User: The target is a large polyvalent protein-associated domain-containing protein from Bacillota, possibly just one domain of it. Where does this 74-residue minibinder sit on it?

Target sequence: MFKMEKIFTGNGIEIVKCDNSYYMIYDAGEICDRMEKIQITEEEVVLAQKSTMDAYNIIIKYQNEKMFGDSK

Starting binder: QNPSKLTKKQERFLLKVMININKLKNLEKMIKKVAKIAKKTGDKKISKILKILKFQYKNMFRKVKRMLAELKQQ

Backbone model:
């Protein structure tokens, strides 16, 4: 089992480092709480710490890519 | 209102609401795309998918509406 290192808690999210990768964790539940975990880049680690809106923009980028693919 | 006075719980809830609004927006876009295909092709399988998507949209809309009402009471 890989160790997780907590990097940041705030802006509605948590950032962890695991096995040389960074992950953002947030609650995306509709009916009940459901934590989602997405891999983010080092640049996104910096952005997510700046504000809730920056963290939100990272999350919706992921959601849009997941639903419609990597299209414009 | 001073945004710096939001609690960590309030920040998480606000983000959760915003995330689900985006999901609802994306579901609406998907419904529009699938509706076009269903009309163009007349395919019964696609029409069934469209009905399922519309049902999911209605349920999610109701939940997002409740979340927004809760957010306003803070």

Expert: The site has a helical face, including target Y56, I59, N64, M67 and F68, beside an acidic strand and loop running from D27 to D33. The binder's first helix lies across both regions, and its second helix reaches the loop. Every structure and outcome here comes from computational prediction, with no binding measured.

User: What happens with R12E, K23Y and K29I together, all in the first helix?

Expert: This mutant is a better predicted binder and becomes the running best. Binder K23 forms a salt bridge with target E30 and a hydrogen bond to the A28 backbone, but lies near the like charge of R34. Tyrosine trades those for packing against target M67. Positions 12 and 29 still rest on target G12 and F68, respectively. This comparison alone cannot assign the credit.

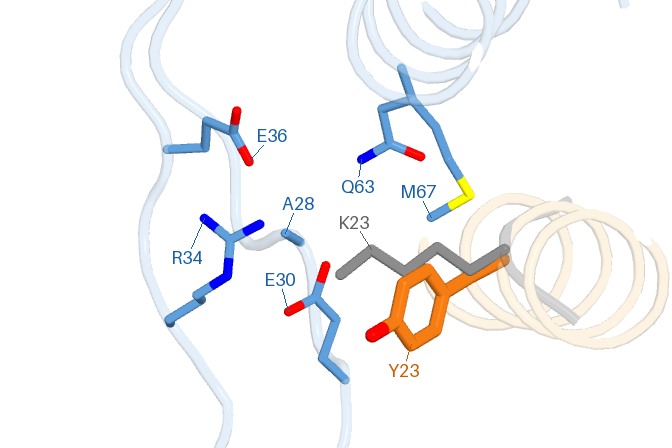
K23Y, with the old side chain gray, the new one orange, and target residues including E30, R34 and M67 blue. These views use one predicted model apiece and draw its polar contacts as dashes; the discussion ignores those that don't recur across predictions.

User: What about R66I, in the second helix?

Expert: Predicted affinity is lower. Neither side chain keeps steady contact with the target, so the effect may be indirect: binder N20 loses a hydrogen bond to the target E30 backbone, and binder K63 loses a salt bridge to target D33.

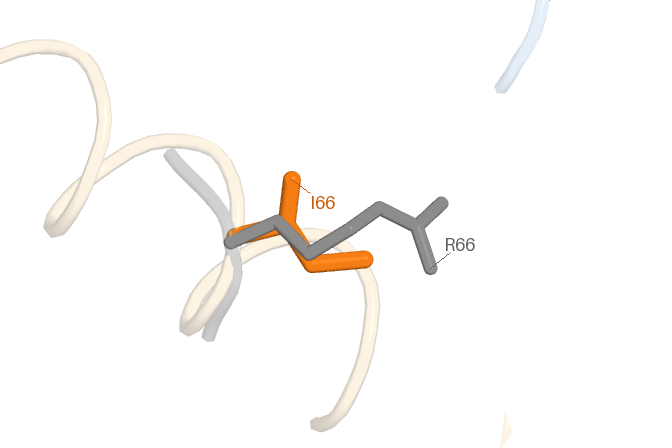
R66I, with no target residue near enough to draw.

User: How do K8E, N20H and N59D fare together?

Expert: Computed binding goes down. Histidine at 20 lies against target G29, E30 and I31 but lacks asparagine's hydrogen bond to the A28 backbone, and binder K16 loses its salt bridge to target D33. The new acidic residues make little contact, though their charge may suit this acidic site poorly. Any of the mutations could be responsible.

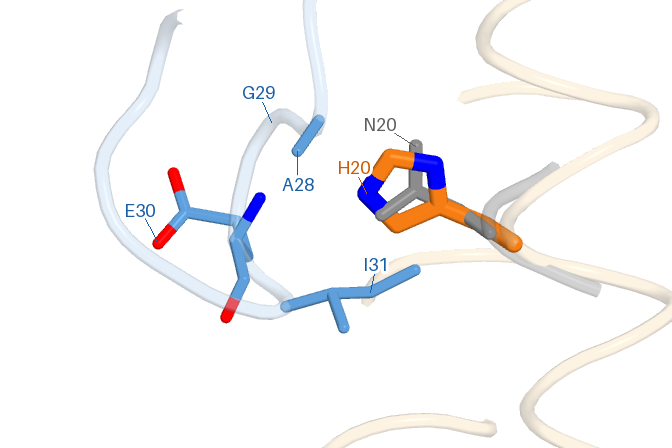
N20H beside target A28, G29, E30 and I31.

User: And M18N, in the first helix?

Expert: It is a far poorer predicted binder. Both side chains touch target Y56, so the list of partners does not explain the drop. Plausibly, a long, nonpolar methionine covers that aromatic ring much better than a short, polar amide.

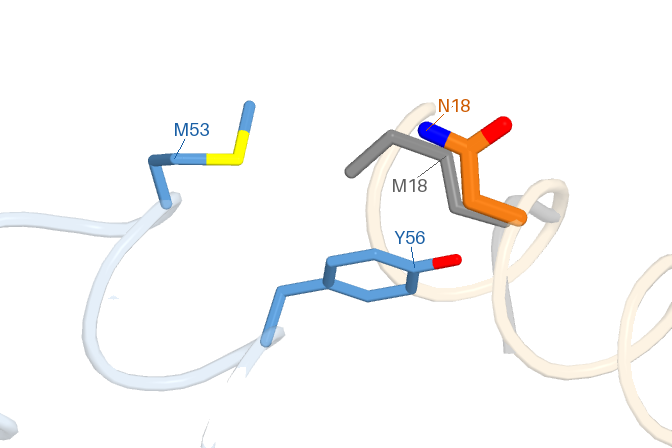
M18N with target M53 and Y56.

User: What does the reversal Y23K do?

Expert: Predicted affinity is much lower. Lysine regains the salt bridge with target E30, but leaves M67 and again sits near R34. Binder M60 also loses its packing against target I31. This isolates tyrosine as valuable, probably because an uncharged ring can pack here without repulsion from the target's arginine.

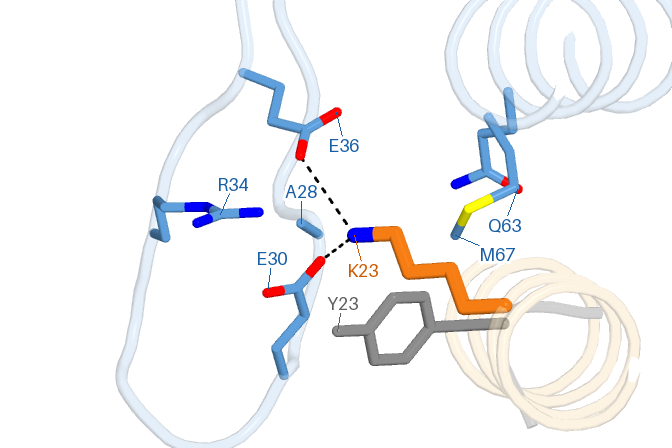
Y23K among target E30, R34, Q63 and M67.

User: Suppose N26Y, K33Y and K63E are combined.

Expert: Computed binding falls steeply, and the mutant cannot be placed reliably on the target. In the running best, binder N26 hydrogen-bonds to target N64, binder K33 grazes target F68, and binder K63 pairs with target D33. Reversing the charge beside that acidic loop could hurt, but the mutations' effects cannot be separated.

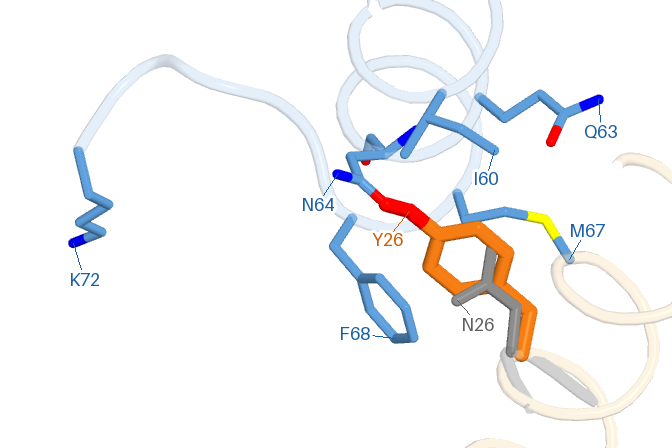
N26Y with target residues including N64, M67 and F68.

User: What about N26D alone?

Expert: This is a much poorer predicted binder, with no dependable bound arrangement. Binder N26 hydrogen-bonds to target N64 while nestling against M67 and F68. Aspartate is nearly the same shape, but its side chain is charged and cannot donate a hydrogen bond, which suggests that this partly nonpolar spot prefers a neutral amide.

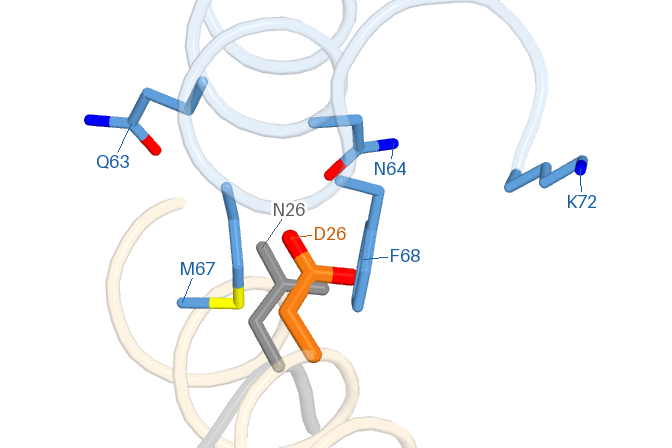
N26D near target Q63, N64, M67 and F68.

User: How does E11S, early in the first helix, turn out?

Expert: Predicted affinity is higher, and this mutant becomes the running best. Glutamate hydrogen-bonds to target T52, whereas serine only brushes target N11 and G12. The contacts do not account for the gain, though shedding a negative charge may be worth more than that bond.

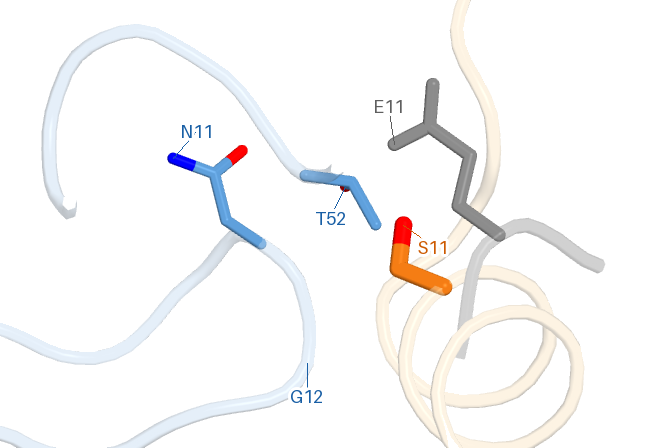
E11S with target N11, G12 and T52.

User: And E12R, restoring the starting residue next door?

Expert: Computed binding goes up, so arginine is carried forward in the running best. Either residue lies against target G12, with no change in contacts. A positive charge may complement the acidic site at longer range. The result also suggests that R12E was a cost hidden by its companion mutations.

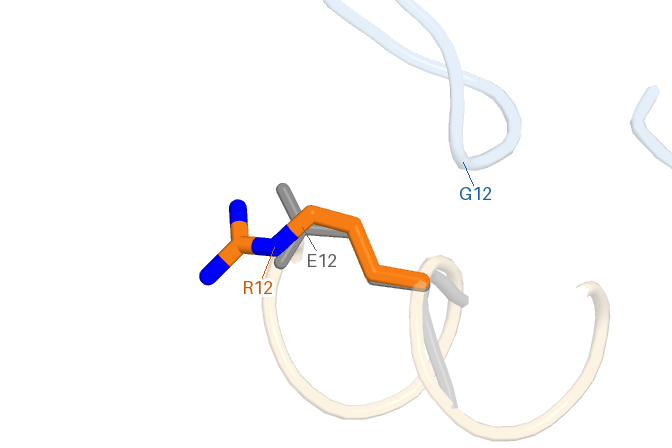
E12R beside target G12.

User: What does N26Y do by itself?

Expert: It makes a far poorer predicted binder. The tyrosine still meets target M67 and F68, but the hydrogen bond to N64 is gone. Together with N26D, this implies that the position needs asparagine's particular size and hydrogen bonding, for which a large ring is no substitute.

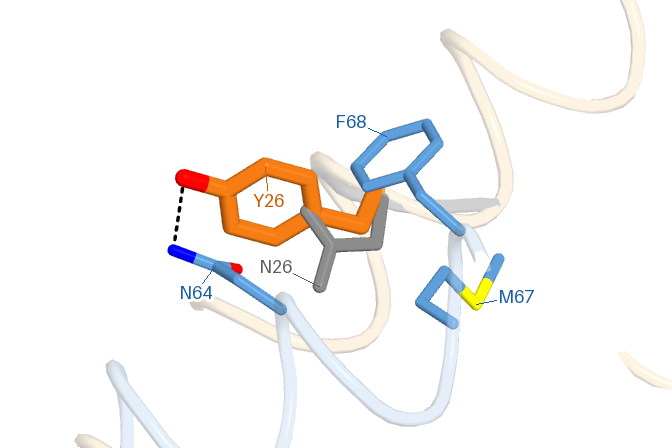
N26Y alongside target N64, M67 and F68.

User: How about K63L, in the second helix?

Expert: Predicted affinity is far lower. Lysine hydrogen-bonds to the backbone of target E30 and I31 and forms a salt bridge with D33, while leucine merely leans on E30. Binder N20 loses its backbone hydrogen bonds too. The lysine's charged tip seems to secure the loop for the binder's other contacts.

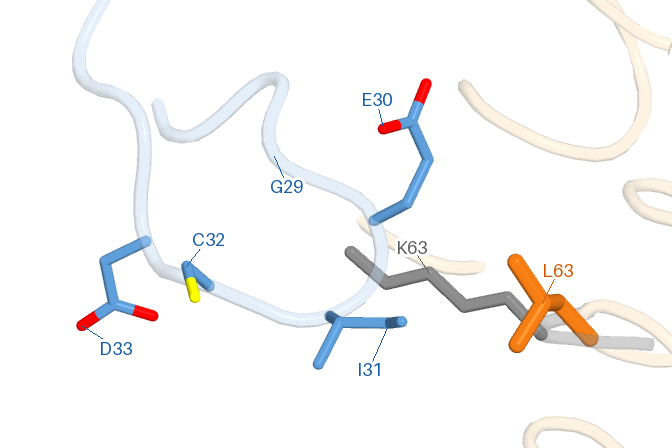
K63L with the target stretch from G29 to D33.

User: What comes of Y23E, N26S and M60L together?

Expert: Computed binding drops sharply, and the mutant's placement is too uncertain to read new contacts. In the running best, binder Y23 packs against target E30 and M67, binder N26 bonds to target N64, and binder M60 covers target E30 and I31. A glutamate near E30 may be repelled, and serine may fall short of N64, but neither idea is tested separately.

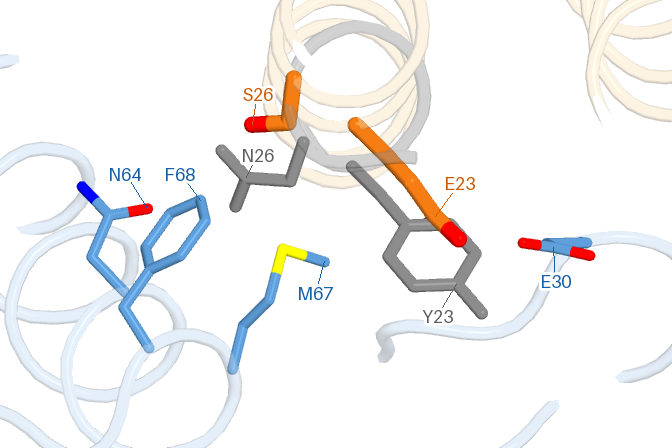
N26S and Y23E with target E30, N64, M67 and F68.

User: And I19E, midway along the first helix?

Expert: The mutant is a much poorer predicted binder and has no trustworthy position on the target. Isoleucine sits against target Y26 and I59. Burying a carboxylate between those aromatic and aliphatic side chains would probably strip it of water with little in return.

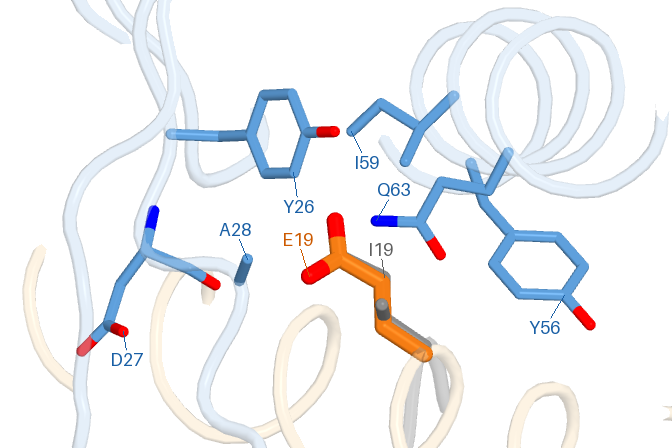
I19E laid onto the earlier design's pose, with target residues including Y26, Y56 and I59.

User: What is the effect of S11L?

Expert: Predicted affinity is about the same, so serine stays. Leucine skims target N11 and G12 much as serine does, and just reaches T52. With small polar and larger nonpolar residues faring alike, the earlier gain here more likely reflects losing glutamate than acquiring serine.

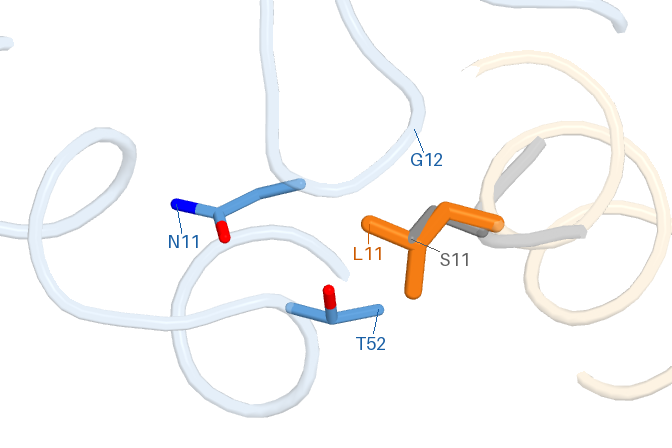
S11L near target N11, G12 and T52.

User: What if L15F, K16R and K63S come together?

Expert: Computed binding goes down a long way, leaving the bound arrangement unresolved. Binder L15 normally fits among target G12, T52, Y56 and I59, where phenylalanine might be too bulky. Binder K16 pairs with target D27 and D33, and arginine keeps that charge, whereas serine at 63 removes a charge facing D33. The blame cannot be pinned on one mutation.

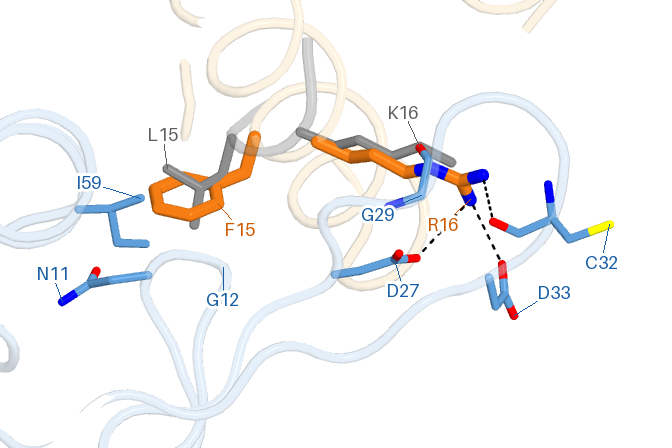
L15F and K16R with target residues including G12, D27, D33 and I59.

User: And K8R, K16R and M60F?

Expert: Predicted affinity is much lower. Arginine at 8 packs more closely against target T9, and arginine at 16 keeps the salt bridges while adding a hydrogen bond to the target G29 backbone. However, phenylalanine at 60 lacks methionine's contact with target I31, and binder K63 loses its backbone hydrogen bonds. The larger side chains may collectively disturb the fit around the loop.

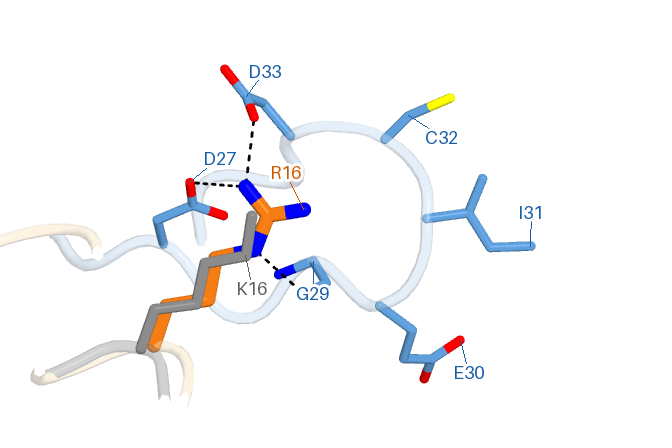
K16R beside target D27 and the stretch from G29 to D33.

User: How does I19V compare?

Expert: Computed binding is essentially unchanged, and isoleucine stays. Valine, one carbon smaller, keeps target I59 but no longer packs against target Y26. Set beside I19E, this suggests that nonpolar character matters more here than exact size.

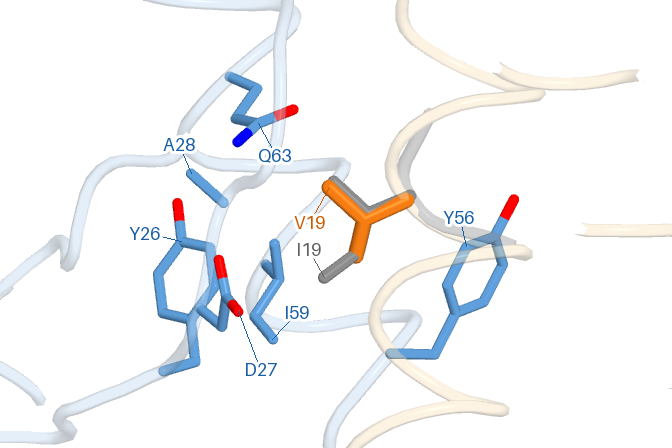
I19V with target residues including Y26, Y56 and I59.

User: What about N20T?

Expert: It is a far poorer predicted binder. Asparagine hydrogen-bonds to the backbone of target A28 and E30, whereas threonine bonds to that of G29. Binder Y23 and K63 also stop packing against target E30. The amide's reach and geometry probably help hold the loop where neighboring side chains can meet it.

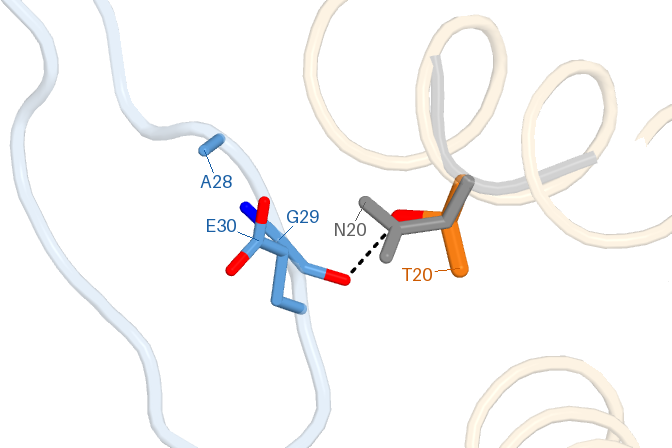
N20T with target A28, G29 and E30.

User: And Q56D, in the second helix?

Expert: Predicted affinity holds about level, so glutamine is kept. Both residues lie against target I31, a contact that apparently tolerates a shorter side chain and even a negative charge.

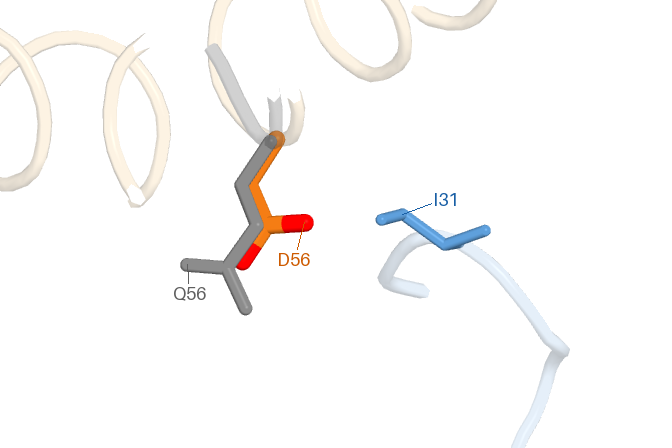
Q56D beside target I31.

User: Which design is best overall?

Expert: It is the one carrying E11S, K23Y and K29I, with position 12 back to arginine. It is a far better predicted binder than the start, and its interface is modelled with confidence.

Final binder: QNPSKLTKKQSRFLLKVMININYLKNLEIMIKKVAKIAKKTGDKKISKILKILKFQYKNMFRKVKRMLAELKQQ

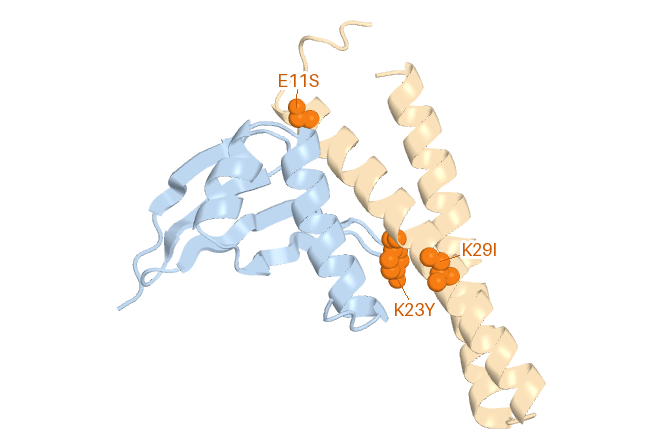
The whole final complex, with the target pale blue, the binder pale orange, and side chains that differ from the start as orange spheres.

User: So what does this target want from a binder?

Expert: Along the target's helical face, the predictions favor nonpolar packing from the binder's first helix: methionine at 18 against target Y56, isoleucine or valine at 19 against target I59, and tyrosine at 23 against target M67. Among these belongs asparagine at 26, hydrogen-bonded to target N64. Binder L15, I29 and M30 also pack on this face, though their individual worth is untested.

At the acidic strand and loop, the predictions favor hydrogen-bond donors and positive charge: asparagine at binder position 20 for the target backbone, and lysine at 63 for both the backbone and target D33. Binder K16 and M60 add salt bridges and packing, respectively, but are changed only in combinations. Toward the edge of the site, binder position 11 does better uncharged, 12 prefers arginine to glutamate, and 56 accepts glutamine or aspartate.

The predictions argue against acidic residues at binder positions 11, 12, 19 and 26, a short polar residue at 18, lysine at 23, threonine at 20 and a bulky ring at 26. They also disfavor trading the positive charge at 63 or 66 for a nonpolar side chain, even though 66 has no steady contact with the target.